The target is a DUF6438 domain-containing protein from Gracilibacillus.

Target sequence: MFEKIILSRSICYGDCPEFEVIVKKDGTAKWFGGMFVHRAGEVEFQLDNRKLQQLGELLQSFDFRHFTYPAATIFATDLPYCTIKVSYQDGVEKEVEHYLGGDFAEEGSEDNQSFQELEQFEKRIEKVIGLQKFIGASTYNEATE

Starting minibinder sequence: SLTPEMQKLYDEMQRKADEILNTNLDDWEKLRRGYKVFKEFFEEIHATFPEEQGKRMIALFQEIIKRAKKLLLQ

Co-folded model of the target and the binder:
């Protein structure tokens, strides 16, 4: 079970959402929005126990604690990082620093599948935390009305 | 290798990050000030440098910001 989750997305050369979110095991959460997000600045909010359980289940099913970053080819230099750091209750800390311009491996390889699974995991964590309203609808395929 | 103009802005970005980190403000206020200053540098990079140099400057800026946030959000 986690003690704390930090998820961040960095600046890039273009219009990339820049932000950080910190979620603690008691459900207290902090958002920090930088550039290219709907909510700039900081917001404190609370996750209920159901969402905290969903986060724990995502970490376990993905096996984030033991995730091995795949071998990669850099194909672009103008893309952002997505970084997830988890502090576990036993004192272990695990950090995965995912550069989006270097997350490609040979098509059909296990390494390329691992990058696809990492991207899905990152987006599911964001969705459970409820970041869509802070980031903006268009960034996560949310329809604008 | 950086051009003299790129090196000058890189040094200024690093100095501003260090200046914010060295204040007696709480960590949240340092982050708030950081976002404001970093937006100004982001805009200056795009206004000053052609695409290839601008991408290099952004990559360097990513590293400065990453280091600063690790010190604040430990």
């Amino acid at each position: 079970m986690f003690e704390k989750i930090i998820l961040s997305r960095s600046i890039c050369y273009g219009d990339c959402p820049e932000f950080e979110v910190i979620v603690k095991k008691d459900g207290t959460a902090k958002w920090f929005g930088g550039m290219f997000v709907h909510r700039a600045g900081e917001v404190e909010f609370q996750l209920d126990n159901r969402k905290l359980q969903q986060l724990g289940e995502l970490l376990q099913s993905f096996d984030f604690r033991h995730f091995t970053y795949p071998a990669a080819t850099i194909f672009a230099t103008d893309l952002p990082y997505c970084t997830i750091k988890v502090s576990y209750q036993d004192g272990v800390e695990k950090e995965v620093e995912h550069y989006l311009g270097g997350d490609f491996a040979e098509e059909g390889s296990e390494d390329n599948q691992s990058f696809q699974e990492l991207e899905q995991f990152e987006k599911r964590i964001e969705k459970v935390i409820g970041l869509q309203k802070f980031i903006g609808a268009s960034t996560y395929n949310e329809a604008t009305e | 290798s950086l051009t003299p103009e790129m090196q000058k802005l890189y040094d200024e970005m690093q100095r501003k990050a260090d200046e914010i980190l060295n204040t007696n403000l709480d960590d949240w206020e340092k982050l708030r000030r950081g976002y404001k200053v970093f937006k100004e540098f982001f805009e200056e990079i795009h206004a000053t440098f052609p695409e290839e140099q601008g991408k290099r400057m952004i990559a360097l800026f990513q590293e400065i910001i990453k280091r600063a946030k690790k010190l604040l959000l430990q």

All structures and binding effects here are computed rather than measured, so they may be mistaken.

## Step 1: Positions 39 and 62

What happens on mutating the binder's lysine 39 to glutamate and glutamine 62 to arginine?

By the model, binding is about as likely as before, so the starting design remains the parent, the best design so far. Glu39 touches target Met35 just as lysine did. Arg62 keeps glutamine's hydrogen bond to the target's Leu79 backbone, loses the one to Ile11 and adds contact with Ser10, possibly an even trade.

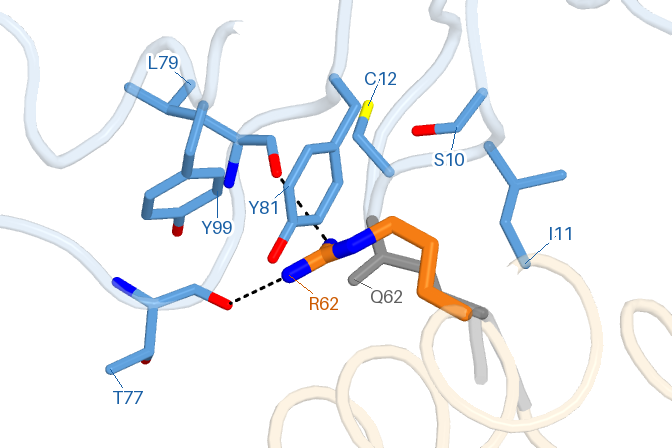
Glutamine 62 (gray) to arginine (orange), with target residues including Ser10, Ile11, Leu79 and Tyr81 in blue. These views use one predicted model apiece and draw its polar contacts as dashes; the text counts only contacts that most of the models share.

## Step 2: Positions 32 and 46

How does the binder fare with arginine 32 to asparagine and histidine 46 to valine?

Its modelled chance of binding hardly moves, and the parent stays. Asn32 loses the salt bridge to target Glu42, while Val46 only grazes target Tyr13 and cannot hydrogen-bond to its backbone as histidine did. Neither polar link appears essential.

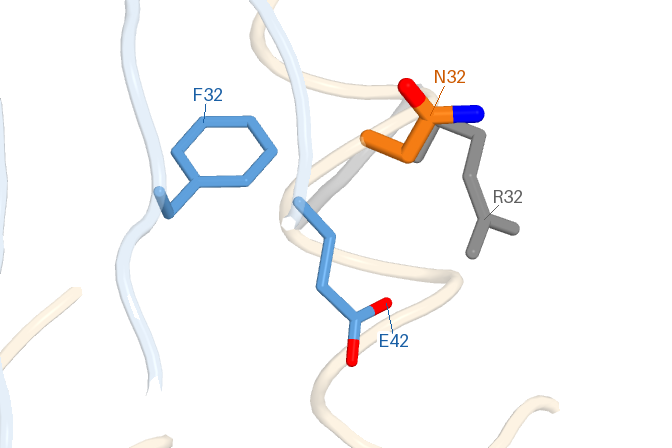
Arginine 32 to asparagine, beside target Phe32 and Glu42.

## Step 3: Positions 46 and 51

What follows from histidine 46 to tryptophan together with glutamate 51 to leucine?

This variant is far less likely to bind, by the model, and is dropped. Both original residues rest against target Tyr13. A bulkier ring may crowd that spot, but the variant cannot be placed reliably on the target, and either mutation could be responsible.

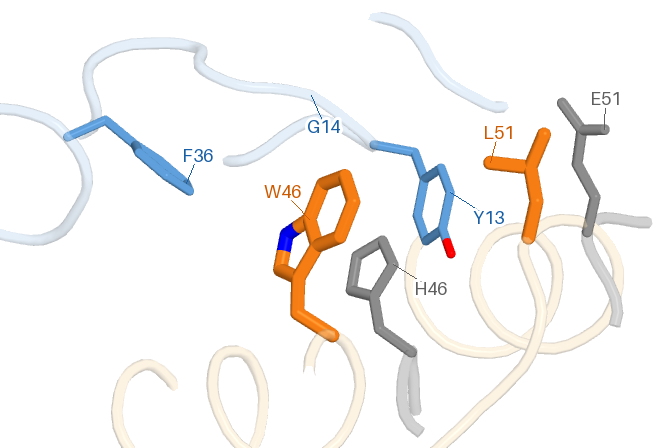
Histidine 46 to tryptophan and glutamate 51 to leucine, near target Tyr13, Gly14 and Phe36.

## Step 4: Position 55

What does lysine 55 to aspartate do on its own?

It makes binding much less likely in the model, so the parent is kept. The binder's Lys55 lies against target Tyr13 and forms a salt bridge with target Asp78. No dependable structure emerges for the variant, but placing one negative charge beside another plausibly causes repulsion.

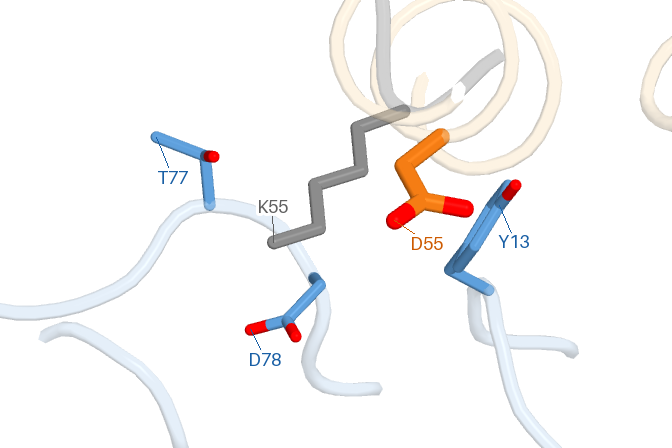
Lysine 55 to aspartate, overlaid on the parent's pose near target Tyr13, Thr77 and Asp78.

## Step 5: Position 55 again

And what about lysine 55 to methionine?

The model finds binding about equally likely, and lysine stays. Met55 preserves the contact with target Tyr13 but gives up the bridge to Asp78; binder Lys70 also loses its bridge to target Glu95. Aspartate's penalty therefore probably reflects its negative charge or short reach more than the missing salt bridge.

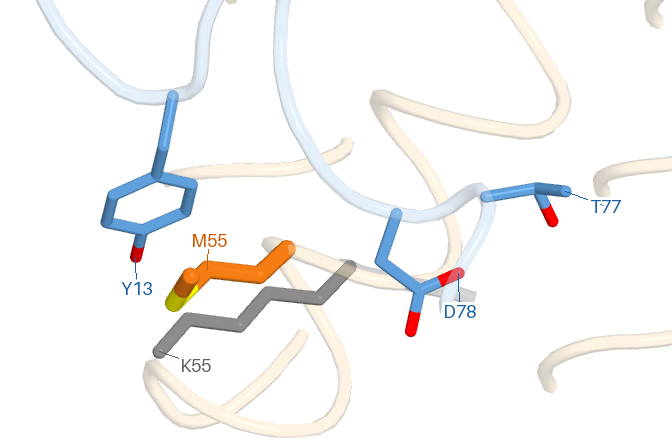
Lysine 55 to methionine, with target Tyr13, Thr77 and Asp78.

## Step 6: Positions 31 and 58

What comes of pairing leucine 31 to serine with isoleucine 58 to valine?

Binding becomes far less likely, by the model, and the pair is discarded. In the parent, Leu31 meets target Phe32, and Ile58 covers target Ile11, Cys12 and Tyr13. Both mutations remove nonpolar surface, serine more drastically, but this step gives no trustworthy complex and does not separate their effects.

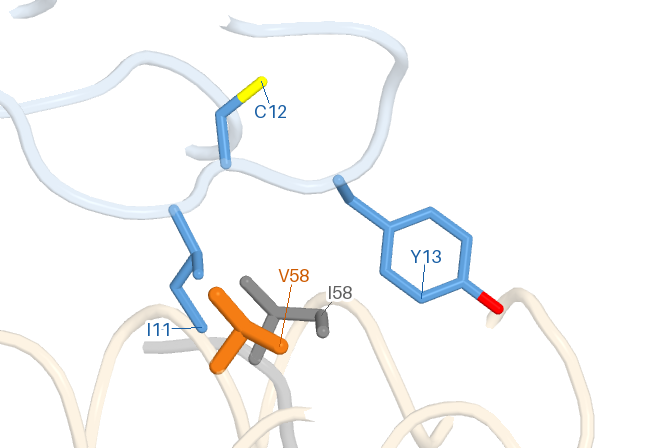
Isoleucine 58 to valine, beside target Ile11, Cys12 and Tyr13.

## Step 7: Position 42

How does phenylalanine 42 to tryptophan affect the binder?

The design is more likely to bind, by the model, and becomes the parent. Trp42 retains phenylalanine's contacts with target Met35 and Phe36, reaches Ile11 and hydrogen-bonds to the Cys12 backbone. The larger ring and its NH donor, which phenylalanine lacks, probably explain the gain.

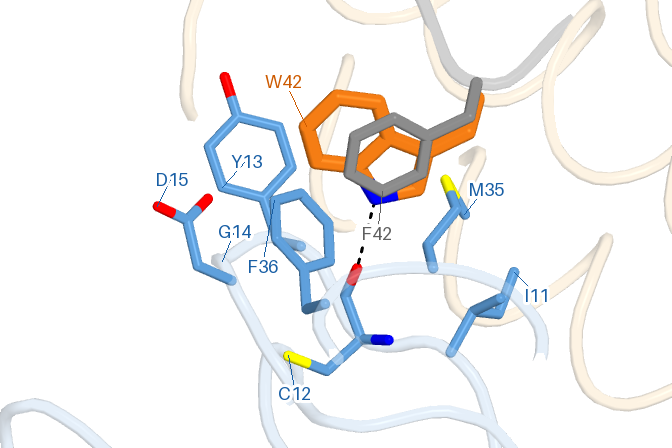
Phenylalanine 42 to tryptophan, among target Ile11, Cys12, Met35 and Phe36.

## Step 8: Positions 51 and 58

With Trp42 in the binder, what do glutamate 51 to aspartate and isoleucine 58 to lysine bring?

They leave it much less likely to bind, according to the model, and neither is kept. Lysine would put a charge where isoleucine lay against target Ile11, Cys12 and Tyr13, and aspartate might fall short of glutamate's contact with Tyr13. Both ideas are tentative, since the variant has no reliable placement.

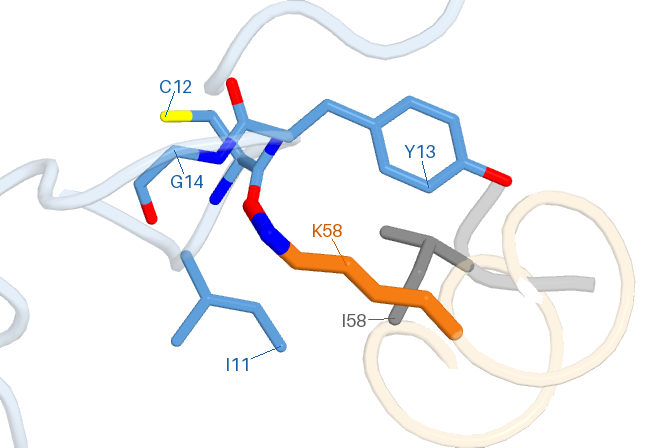
Isoleucine 58 to lysine, by the target loop from Ile11 to Gly14.

## Step 9: Positions 38 and 68

What is the effect of phenylalanine 38 to glutamine plus alanine 68 to isoleucine?

By the model, binding is more likely, and both mutations enter the parent. Phe38 only brushed target Glu18 and Met35, whereas Gln38 hydrogen-bonds to Glu18 and touches Ile11. An amide seems a better neighbor for that acid. Position 68 has no consistent target contact before or after, though an indirect contribution cannot be excluded.

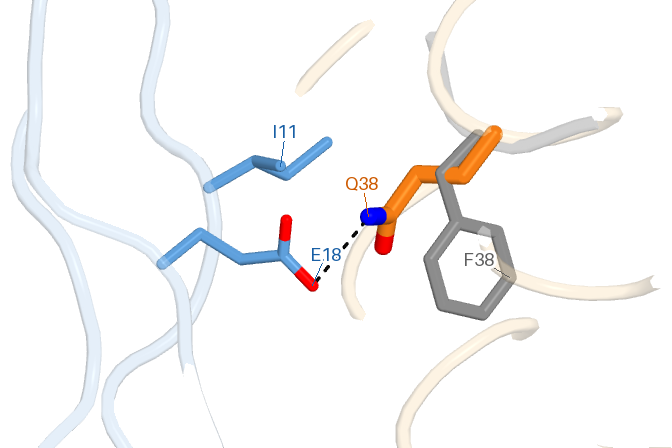
Phenylalanine 38 to glutamine, with target Ile11 and Glu18.

## Step 10: Positions 58 and 61

How does this parent respond to isoleucine 58 to valine and phenylalanine 61 to threonine?

It is about as likely to bind in the model, so neither is adopted. Val58 still spans target Ile11 to Tyr13, and Thr61 still meets Ile11. This tolerance of valine points toward Ser31 as the problem in step 6, although the parent and the accompanying mutation differ.

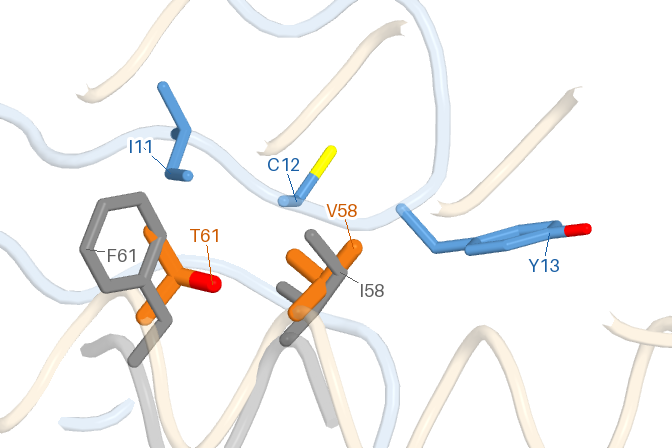
Isoleucine 58 to valine and phenylalanine 61 to threonine, beside target Ile11, Cys12 and Tyr13.

## Step 11: Positions 55 and 63

Where do lysine 55 to asparagine and glutamate 63 to tryptophan lead?

The model rates this design less likely to bind, and the parent stands. Asn55 keeps contact with target Tyr13 but loses the Asp78 salt bridge. Trp63 forfeits glutamate's hydrogen bond to target Tyr81 and finds no lasting partner. Since methionine shed the same bridge harmlessly, the cost may lie at position 63 or in asparagine's short, polar side chain.

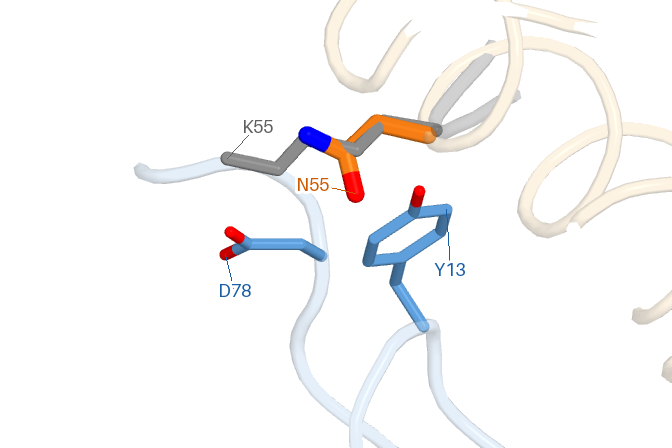
Lysine 55 to asparagine, near target Tyr13 and Asp78.

## Step 12: Positions 58 and 61 again

What if the mutations are isoleucine 58 to arginine and phenylalanine 61 to leucine?

Binding is less likely, by the model, and the variant is set aside. Both positions keep their contacts, and Arg58 adds a hydrogen bond to the target's Thr77 backbone. However, binder Gln62 loses its bonds to the backbone of target Ile11 and Leu79. The long arginine may be disturbing this neighbor one helical turn away.

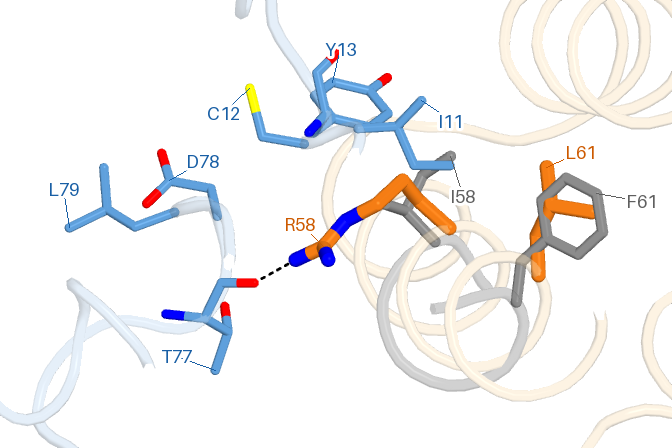
Isoleucine 58 to arginine and phenylalanine 61 to leucine, with target Ile11 to Tyr13 and Thr77 to Leu79.

## Step 13: Positions 35 and 58

How does tyrosine 35 to valine combine with isoleucine 58 to arginine?

The pair makes binding far less likely in the model and is not carried forward. Binder Tyr35 lies against target Glu18 and Phe32, which a short valine may fail to reach. That could compound a cost from Arg58, though the complex is too uncertain to show it.

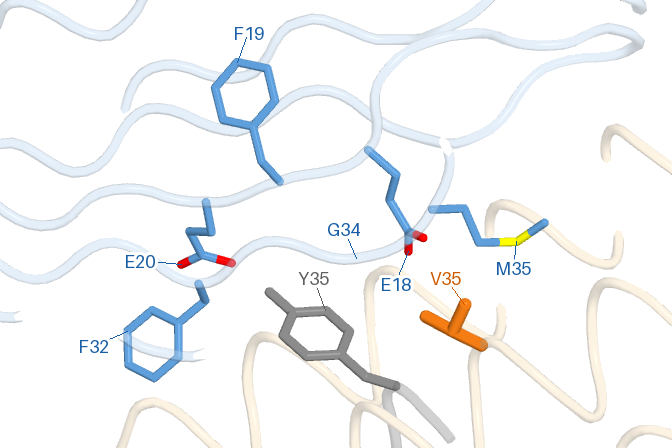
Tyrosine 35 to valine, near target Glu18, Glu20 and Phe32.

## Step 14: Positions 42 and 73

What results from tryptophan 42 to tyrosine and leucine 73 to arginine?

The predicted likelihood of binding is essentially unchanged, and so is the parent. Tyr42 holds on to target Met35 and Phe36, loses Ile11, and bonds to the backbone of Tyr13 and Gly14 instead of Cys12. Arg73 keeps leucine's contact with target Ile6, leaves Glu20, and gains hydrogen bonds to Ser8 and Lys85 and a salt bridge to Glu95. Binder Phe61 and Ile65 both part from target Ile11, perhaps offsetting these gains.

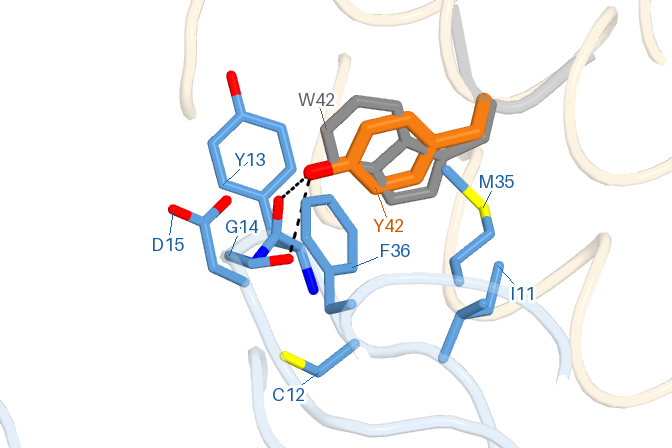
Tryptophan 42 to tyrosine, among target Cys12, Tyr13, Gly14, Met35 and Phe36.

## Step 15: Positions 46 and 62

What happens with histidine 46 to asparagine and glutamine 62 to glycine?

By the model, the design is less likely to bind, so the parent is retained. Asn46 loses the hydrogen bond to the target's Tyr13 backbone, and Gly62 loses those to Ile11 and Leu79. Valine was tolerated at 46, which makes glycine the likelier cause: it has no side chain and tends to loosen helices. Neither mutation is tested alone, however.

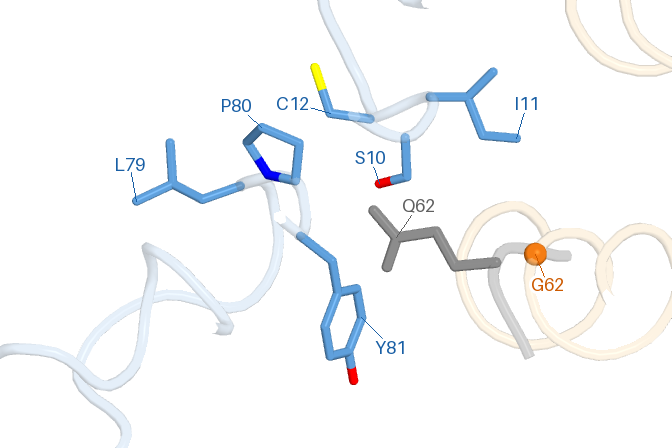
Glutamine 62 to glycine, beside target Ile11, Leu79 and Tyr81.

## Step 16: Positions 35 and 61

How do tyrosine 35 to lysine and phenylalanine 61 to leucine fare?

This design is more likely to bind, by the model, and replaces the parent. Lys35 keeps tyrosine's contact with target Phe32 and forms salt bridges with Glu18 and Glu20, while Leu61 meets target Ile11 as phenylalanine did. Lysine's hydrocarbon stem and positive tip seem well suited to an aromatic ring beside two acids, although its share of the gain is not isolated.

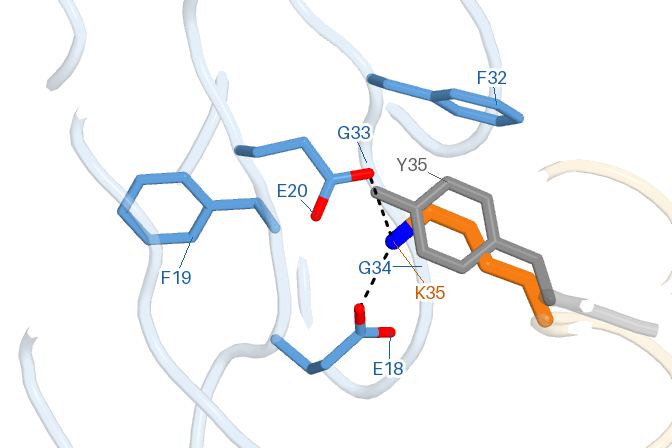
Tyrosine 35 to lysine, with target Glu18, Glu20 and Phe32.

## What the predictions favor

The best design comes from step 16 and is far more likely to bind than the start, by the model. It carries tyrosine 35 to lysine, phenylalanine 38 to glutamine, phenylalanine 42 to tryptophan, phenylalanine 61 to leucine and alanine 68 to isoleucine.

Final sequence: SLTPEMQKLYDEMQRKADEILNTNLDDWEKLRRGKKVQKEFWEEIHATFPEEQGKRMIALLQEIIKRIKKLLLQ

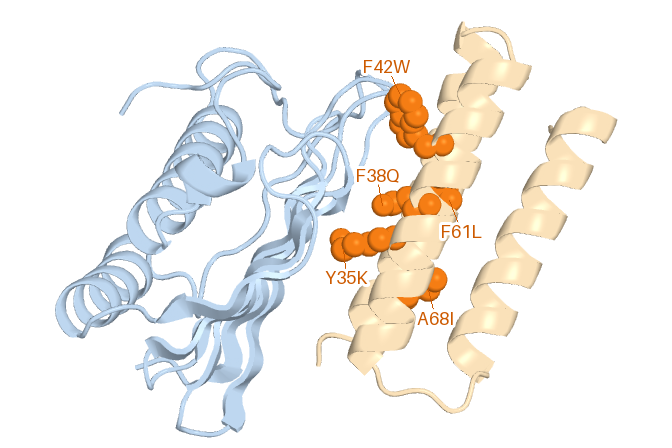
The final complex, with the target pale blue, the binder pale orange and side chains that differ from the start as orange spheres.

On the binder's second helix, the predictions favor an aromatic residue at 42 that covers target Met35 and Phe36 while donating a hydrogen bond to the nearby loop backbone. Tryptophan gives the only gain traced to a single mutation, and tyrosine appears comparable. Target Glu18 and Glu20 seem to want complementary partners, here binder Lys35 for both and Gln38 for Glu18. Nonpolar Trp28 and Leu31 sit against target Phe32, though position 28 is untested.

On the third helix, they favor a compact nonpolar residue at 58, a hydrogen-bond donor such as glutamine or arginine at 62, and a long side chain such as lysine or methionine at 55 against target Tyr13. Position 61 appears permissive.

The clearest thing to avoid is aspartate at 55, next to target Asp78. Paired mutations also warn, less directly, against lysine or arginine at 58, serine at 31, valine at 35, glycine at 62, tryptophan at 63, and tryptophan at 46 combined with leucine at 51.